# Redesigning an antibody against an AsnC-family regulator

A loop glutamate, ringed by hydrogen bonds from an antibody's heavy chain, stood out at this site on the target, an AsnC-family transcriptional regulator from Loktanella. The binder was an Fv, a pair of variable domains. Every structure and binding effect described here was computed, not measured.

Target sequence: MTTCVFVQIRCTPGTTYDVADAIALREIHSELYSTSGDFDLLMKAYVPTDRDVGHFINESVAGIKGIERTLTTLTFKAF

Starting Fv: VH: QVQLVESGGGVVQPGGSLRLSCAASGFTFSSHSMHWVRQVPGKGLEWVAIISRNGRVKYYADSVQGRFTISRDNSKKTLFLRMNSLRAEDTAVYYCAKNQSGYPAVQYWGQGTLVTVSS VL: DIQMTQSPSTLSASVGDRVTITCRASQGIIDSLAWYQQKPGKAPKLLIYKADTLESGVPSRFSGSGSGTEFTLTITSLQPEDFATYYCQQYFGGWTFGQGTKVEIK

Structure prediction before any mutation:
Amino acid sequence: MTTCVFVQIRCTPGTTYDVADAIALREIHSELYSTSGDFDLLMKAYVPTDRDVGHFINESVAGIKGIERTLTTLTFKAF
Amino acid sequence: QVQLVESGGGVVQPGGSLRLSCAASGFTFSSHSMHWVRQVPGKGLEWVAIISRNGRVKYYADSVQGRFTISRDNSKKTLFLRMNSLRAEDTAVYYCAKNQSGYPAVQYWGQGTLVTVSS
Amino acid sequence: DIQMTQSPSTLSASVGDRVTITCRASQGIIDSLAWYQQKPGKAPKLLIYKADTLESGVPSRFSGSGSGTEFTLTITSLQPEDFATYYCQQYFGGWTFGQGTKVEIK
């Protein structure tokens, strides 16, 4: 069982595509987009229900150079 | 069960070219990054290359950059390594390997195919 | 490149011994470290990833620990089938293997 989450990722200027490549190689995401606004990437991911969501996401992106901040949004119901 | 079967190894002269193939089964091939890792017989392991699940991201070890090309065909569930300008130091067993999801360690390994570069 | 240095290069032990293999990274890798076992004539097998997480099907006598630059693989009761070469590998920045540690059964 998994929980769907959305993660916004703020990247150091000039690193967005390198960050996106690193995420792609780790196979964490189901969807990944570049975005406008205060964040640079939006990631859709599925977290195992027996795992702490915050820990799982932080560990999944650990070591990727260029990530300044993440903001994880939990979902409860799909329509 | 996961199976990775390498083929295409053989003997080749220095400066020559060779293309390795790896047939994958037992998992959703298009959902995973794939690696090539090599090992000189009786020696340690050397990572060679990785390719993302859609093929857009490719990284190579410095020792092979510019000479080797990793590629994949998701419809045929096949990973490739094209090796050009081969050198004696490229002699090794070449392993095809599946990436560990979320933690890009090398999860499952094939049995390898031997490439010998000699005159 | 992040260099990985294993010690010892060779280790002799008896069945039932506690065996510890160390791996040092040339820079911090947090917990982005895996351990592999390779028996002669066979492909390597993943034992541990994320420094301390056992891969499915790996006996509980294997454990990993460490973070940053210093990591250990421990076998708490060495068995005859544990005669093999062990490799660490970082996946923090690139993919780099240690040189290997051969475990010989006395």

Numbering runs sequentially along each chain, without an antibody numbering scheme. The glutamate was target E27, and its neighbour L25 offered a nonpolar surface. Each variant was built on, and compared with, the best design so far, called the parent sequence.

1. Heavy-chain S52V and V57T replaced a serine that grazed target L25 and a valine resting against target D21 and L25. Predicted binding dropped. No reliable pose emerged, so any explanation is tentative, but threonine may have been too polar beside the leucine.

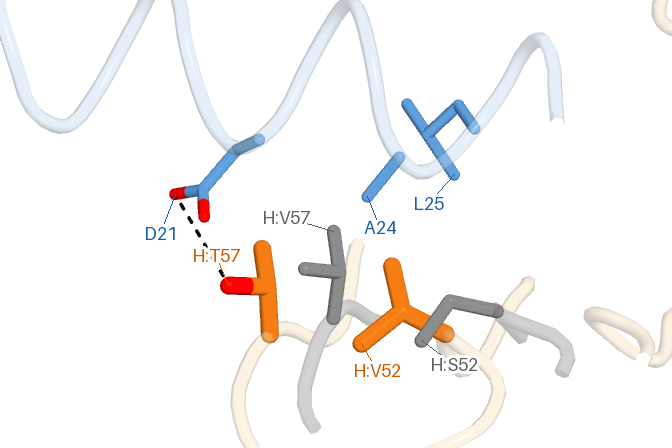
Heavy-chain S52V and V57T near target D21, A24 and L25, with old side chains gray, new ones orange and target residues blue. In every panel, a dashed line is a polar contact in that particular model; only those that persist from model to model count as bonds in the text.

2. Heavy-chain Y59R and P104T changed residues lying against target L25 and R26 respectively, while light-chain S32N changed one that brushed target A62. Here the replacements raised predicted binding, and the variant became the parent sequence. The arginine formed a salt bridge with target D21, the threonine reached both L25 and R26, and the asparagine made only glancing contacts. Charge pairing and broader packing could both have helped.

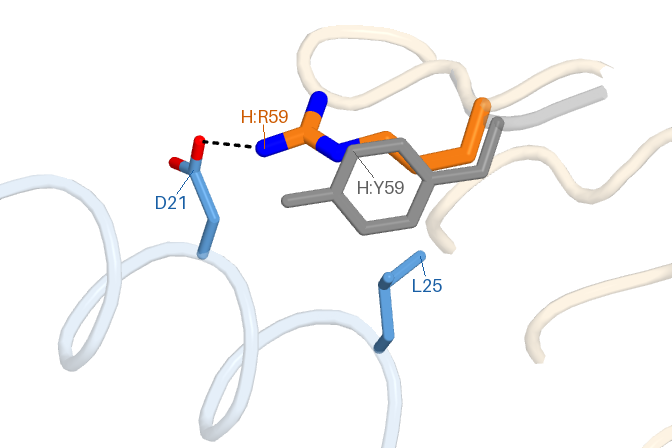
Heavy-chain Y59R with target D21 and L25.

3. Heavy-chain S31A, S101N and G102N replaced, respectively, a faint contact with target E27, a hydrogen bond to it, and a glycine bonded backbone to backbone with target R26. There was reason to expect much weaker binding. The pose shifted, and none of the new residues held a steady contact. Glycine allows unusual backbone shapes, which this loop may have needed.

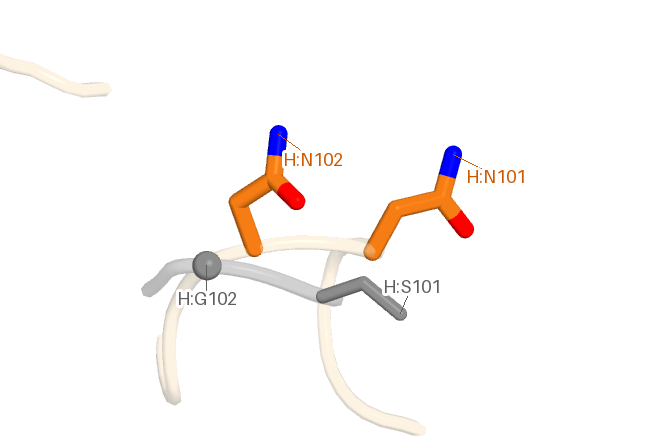
Heavy-chain G102N and S101N, with the old binder laid onto the new pose.

4. Heavy-chain V57Y enlarged the valine beside target D21 and L25, and light-chain K50Y replaced a lysine salt-bridged to target E59. Modelled binding fell sharply. The complex had no dependable pose, though crowding and the loss of a charge pair were both plausible causes.

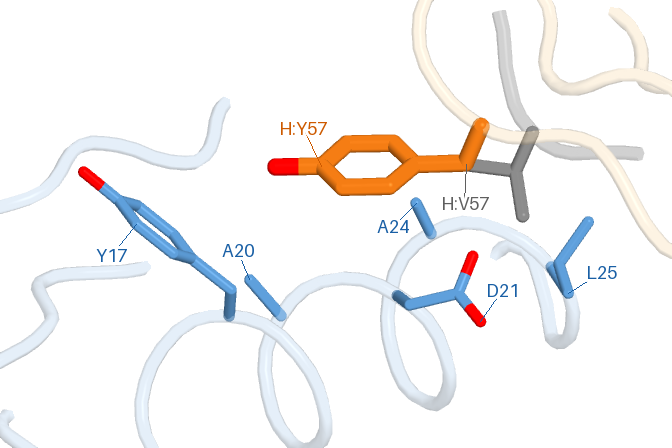
Heavy-chain V57Y with target Y17, A20, D21, A24 and L25.

5. Heavy-chain R53E and N99I changed an arginine hydrogen-bonded to target H29 and an asparagine bonded to target E27 and the L25 backbone. Here the pair lowered computed binding. The glutamate kept only the bond to the H29 side chain, while the isoleucine merely leaned on R26 and E27. The lost bonds probably outweighed polar contacts gained elsewhere.

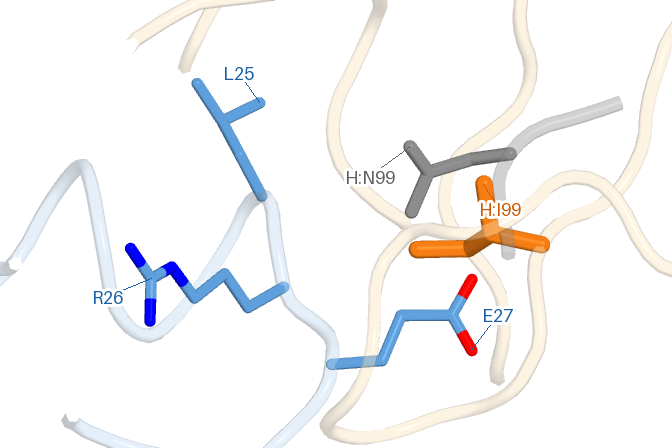
Heavy-chain N99I with target L25, R26 and E27.

6. Heavy-chain S101N came with light-chain F92P and W95Y. The serine had bonded to target E27, the phenylalanine had covered G63, and the tryptophan had skimmed L25. Binding was expected to be weaker. The asparagine made no steady contact, and the other two barely reached the target. Heavy-chain G102 lost its bond to target R26, suggesting a disturbed loop.

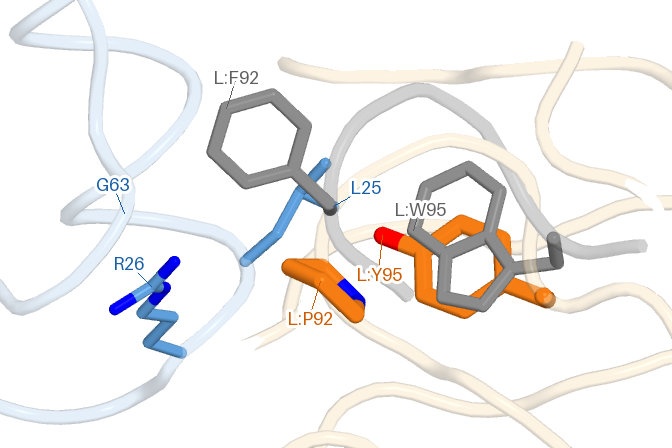
Light-chain F92P and W95Y with target L25, R26 and G63.

7. Heavy-chain S33T and S101H changed two hydrogen-bond partners of target E27, while heavy-chain Y103E changed a tyrosine loosely touching target L25, R26 and E59. Predicted binding stayed about level, and the parent sequence was retained. Threonine and histidine preserved the hydrogen bonds and added packing, while the glutamate stayed marginal. Both serine positions apparently tolerated larger residues that kept their bonds.

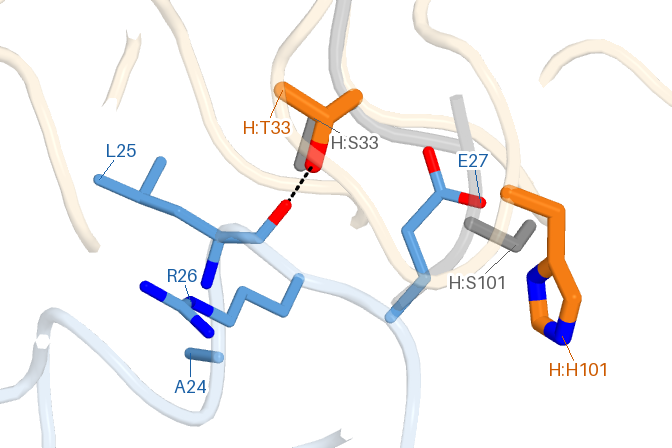
Heavy-chain S33T and S101H with target A24, L25, R26 and E27.

8. Heavy-chain N54D changed a residue with no steady contact. Alongside it, heavy-chain R59Y and light-chain N32S reverted the arginine paired with target D21 and the asparagine near target R26, A62 and G63. Here the replacements kept modelled binding roughly steady, leaving the parent sequence in place. The tyrosine returned to L25, and the serine had no lasting contact. This hinted that heavy-chain T104 mattered in variant 2, although N54D clouded the comparison.

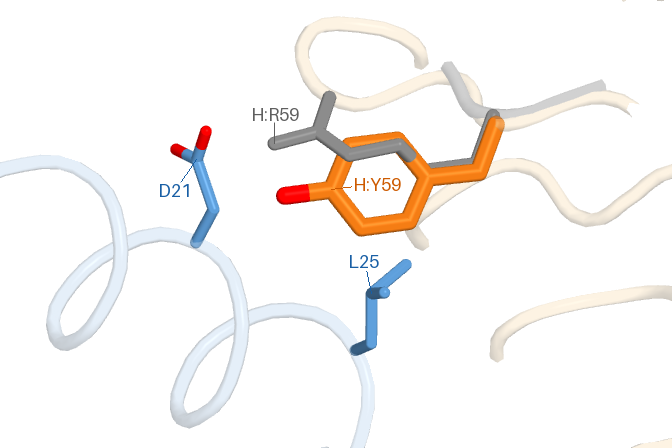
Heavy-chain R59Y with target D21 and L25.

9. Heavy-chain I50R, N99K and S101T altered an isoleucine against target L25 and two residues bonded to target E27. The prediction was for far weaker binding, with no trustworthy pose. Positive charges might seem attractive near a glutamate, but these long side chains may not have fitted.

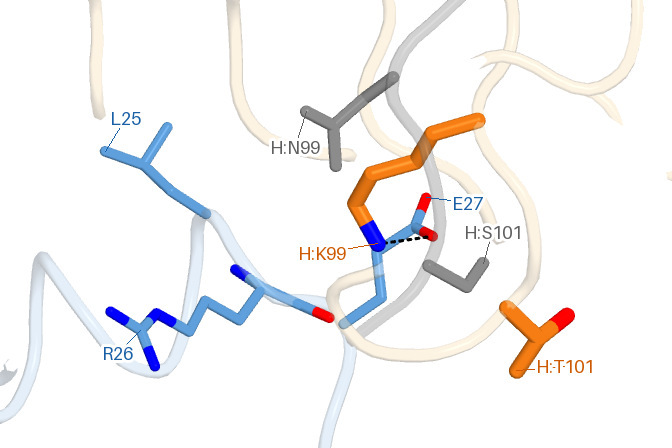
Heavy-chain N99K and S101T with target L25, R26 and E27.

10. Heavy-chain N99Y and S101Y put aromatic rings in place of those same partners of target E27. Computed binding dropped. The first tyrosine made no steady contact, the second only grazed target R26 and E27, and bonds to target H29 and the R26 backbone disappeared. Two rings were probably more than this space could hold.

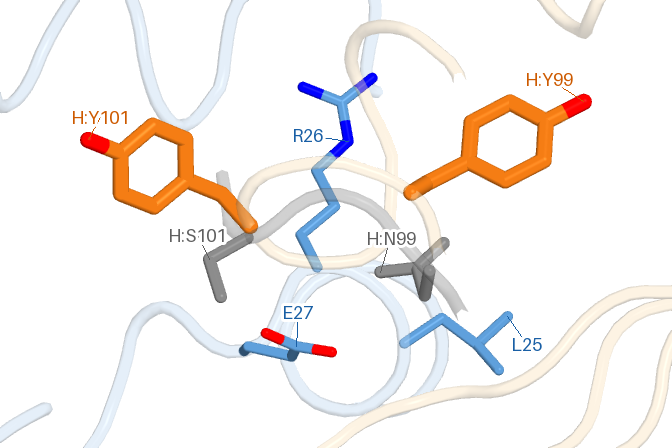
Heavy-chain N99Y and S101Y with target L25, R26 and E27.

11. Heavy-chain S52T changed a serine just touching target A24 and L25, and light-chain F92L changed the ring over target G63. Here the pair lowered predicted binding. The threonine sat more closely against both its neighbours, and the leucine kept G63 while bonding through its backbone to target R26. However, heavy-chain H32 and S33 lost bonds to target E27 and L25 respectively, perhaps costing more than the new contacts repaid.

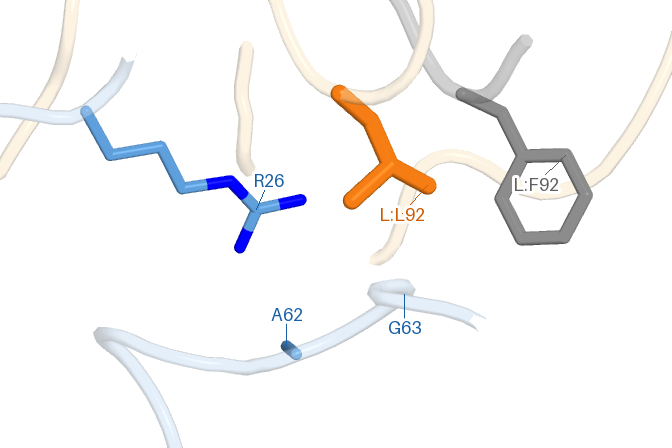
Light-chain F92L with target R26, A62 and G63.

12. Heavy-chain V57F and light-chain F92E replaced the valine on target D21 and L25 and the phenylalanine on target G63. There was reason to expect much weaker binding. The glutamate still met G63, but the new ring lay against target A20, D21 and A24, leaving L25. Heavy-chain R53 also lost contacts with target H29, so the extra bulk may have displaced their shared loop.

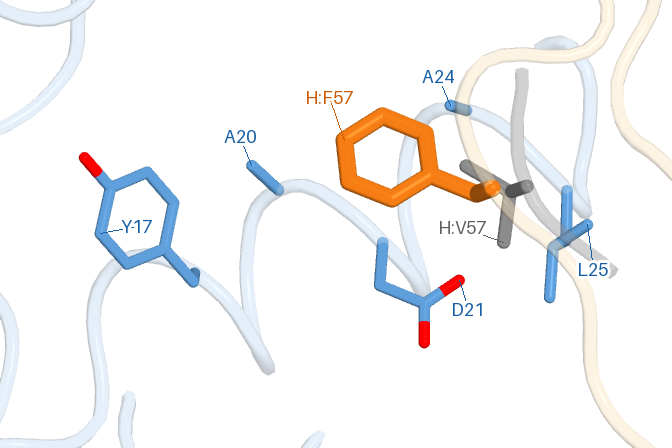
Heavy-chain V57F with target Y17, A20, D21, A24 and L25.

13. Heavy-chain I50R and V57F changed two nonpolar neighbours of target L25, while heavy-chain S101A removed a hydroxyl bonded to target E27. Predicted binding dropped steeply. No convincing pose was available to explain it, but the leucine and glutamate contacts may have suffered together.

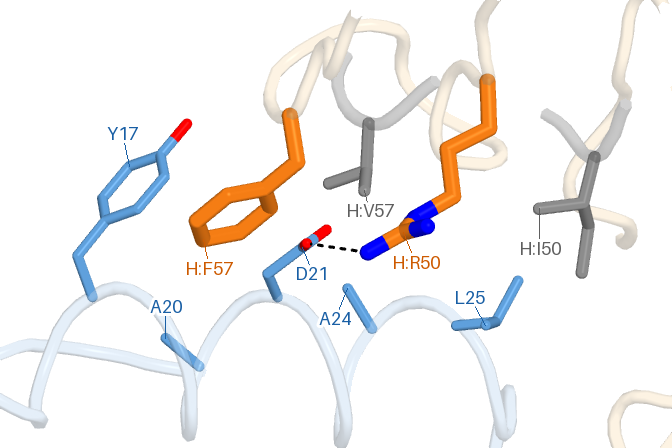
Heavy-chain V57F and I50R with target Y17, A20, D21, A24 and L25.

14. Heavy-chain N54D and Y103G replaced an asparagine without a steady partner and the tyrosine that brushed target L25, R26 and E59. Here the pair raised modelled binding and entered the parent sequence. Neither new residue made substantial contact. Heavy-chain S101 settled against target E27, while light-chain K50 lost its salt bridge to target E59. These contacts did not clearly explain the gain, though glycine may have relaxed the loop.

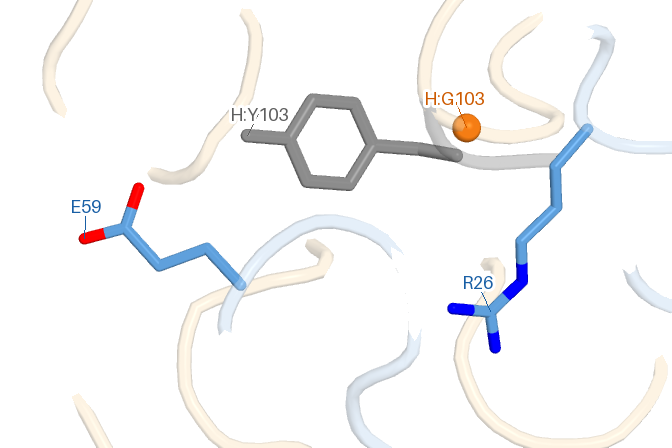
Heavy-chain Y103G with target R26 and E59.

15. Light-chain D31W and F92D changed an aspartate with no lasting contact and the phenylalanine on target G63. Binding was expected to be stronger, and this variant became the parent sequence. The tryptophan lay across target E59 and A62, the new aspartate paired with target K65, and light-chain N32 bonded to the A62 backbone. Added surface and complementary charge were both likely contributors.

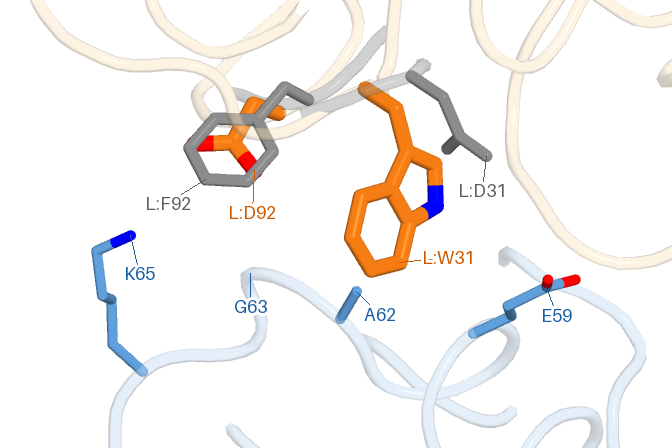
Light-chain F92D and D31W with target E59, A62, G63 and K65.

16. Heavy-chain R56K and N99R replaced an arginine by then salt-bridged to target D21 and the asparagine bonded to target E27. Computed binding fell a long way. The lysine had no steady partner, and the new arginine met target R26 and the L25 backbone instead of E27. Heavy-chain G102 lost its backbone bond too, again suggesting limited room at position 99.

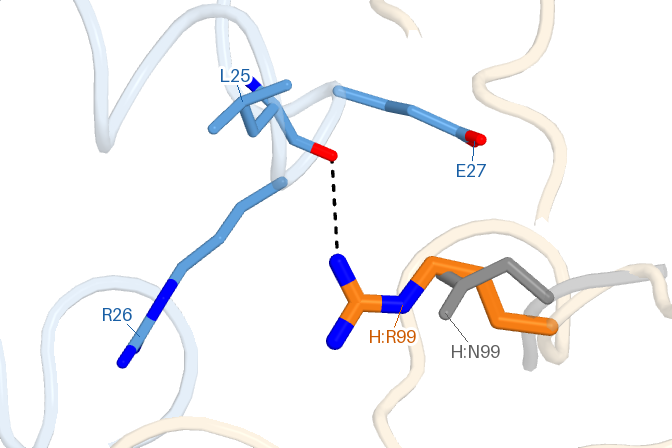
Heavy-chain N99R with target L25, R26 and E27, the old binder laid onto the new pose.

17. Light-chain K50V and D92Q changed the salt-bridge partners of target E59 and K65, the lysine also lying near the positive target R51. Here the pair lowered predicted binding. The valine rested on E59, the glutamine bonded to the target G63 backbone, and heavy-chain R56 lost its bridge to target D21. Relieving the repulsion apparently could not repay the missing charge pairs.

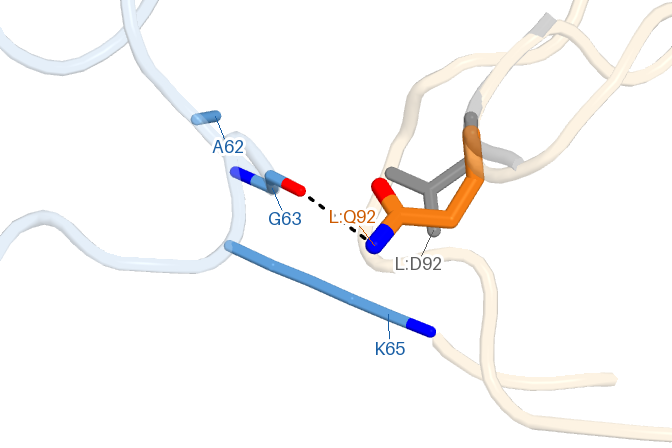
Light-chain D92Q with target A62, G63 and K65.

The best design was variant 15, predicted to bind far better than the start. It carried heavy-chain N54D, Y59R, Y103G and P104T, with light-chain D31W, S32N and F92D.

Final Fv: VH: QVQLVESGGGVVQPGGSLRLSCAASGFTFSSHSMHWVRQVPGKGLEWVAIISRDGRVKRYADSVQGRFTISRDNSKKTLFLRMNSLRAEDTAVYYCAKNQSGGTAVQYWGQGTLVTVSS VL: DIQMTQSPSTLSASVGDRVTITCRASQGIIWNLAWYQQKPGKAPKLLIYKADTLESGVPSRFSGSGSGTEFTLTITSLQPEDFATYYCQQYDGGWTFGQGTKVEIK

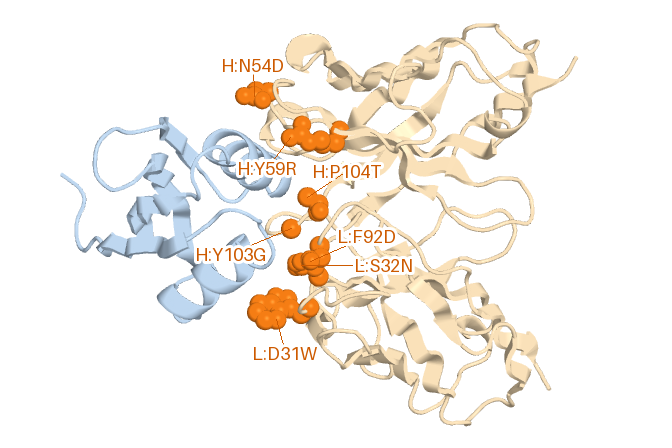
The final complex, with the target pale blue, the binder pale orange and side chains that differ from the start as orange spheres.

Because replacements always came in groups, preferences at single positions remain inferences. Around target E27, the predictions favored hydrogen-bonding residues on the heavy chain: H32, serine or threonine at 33, N99, and serine or histidine at 101. Heavy-chain G102 held the target R26 backbone, and heavy-chain R53 held target H29. Target L25 suited the modest side chains of heavy-chain I50, V57 and T104.

Toward the edges, the predictions favored complementary charges: heavy-chain R56 and R59 facing target D21 (though tyrosine seemed acceptable at 59), light-chain K50 facing target E59, and light-chain D92 facing target K65. A broad ring at light-chain 31 covered target E59 and A62. The predictions disfavored variants that enlarged heavy-chain S52 or G102, charged heavy-chain I50, put a ring at heavy-chain 57, or replaced heavy-chain N99 with a nonpolar or longer side chain.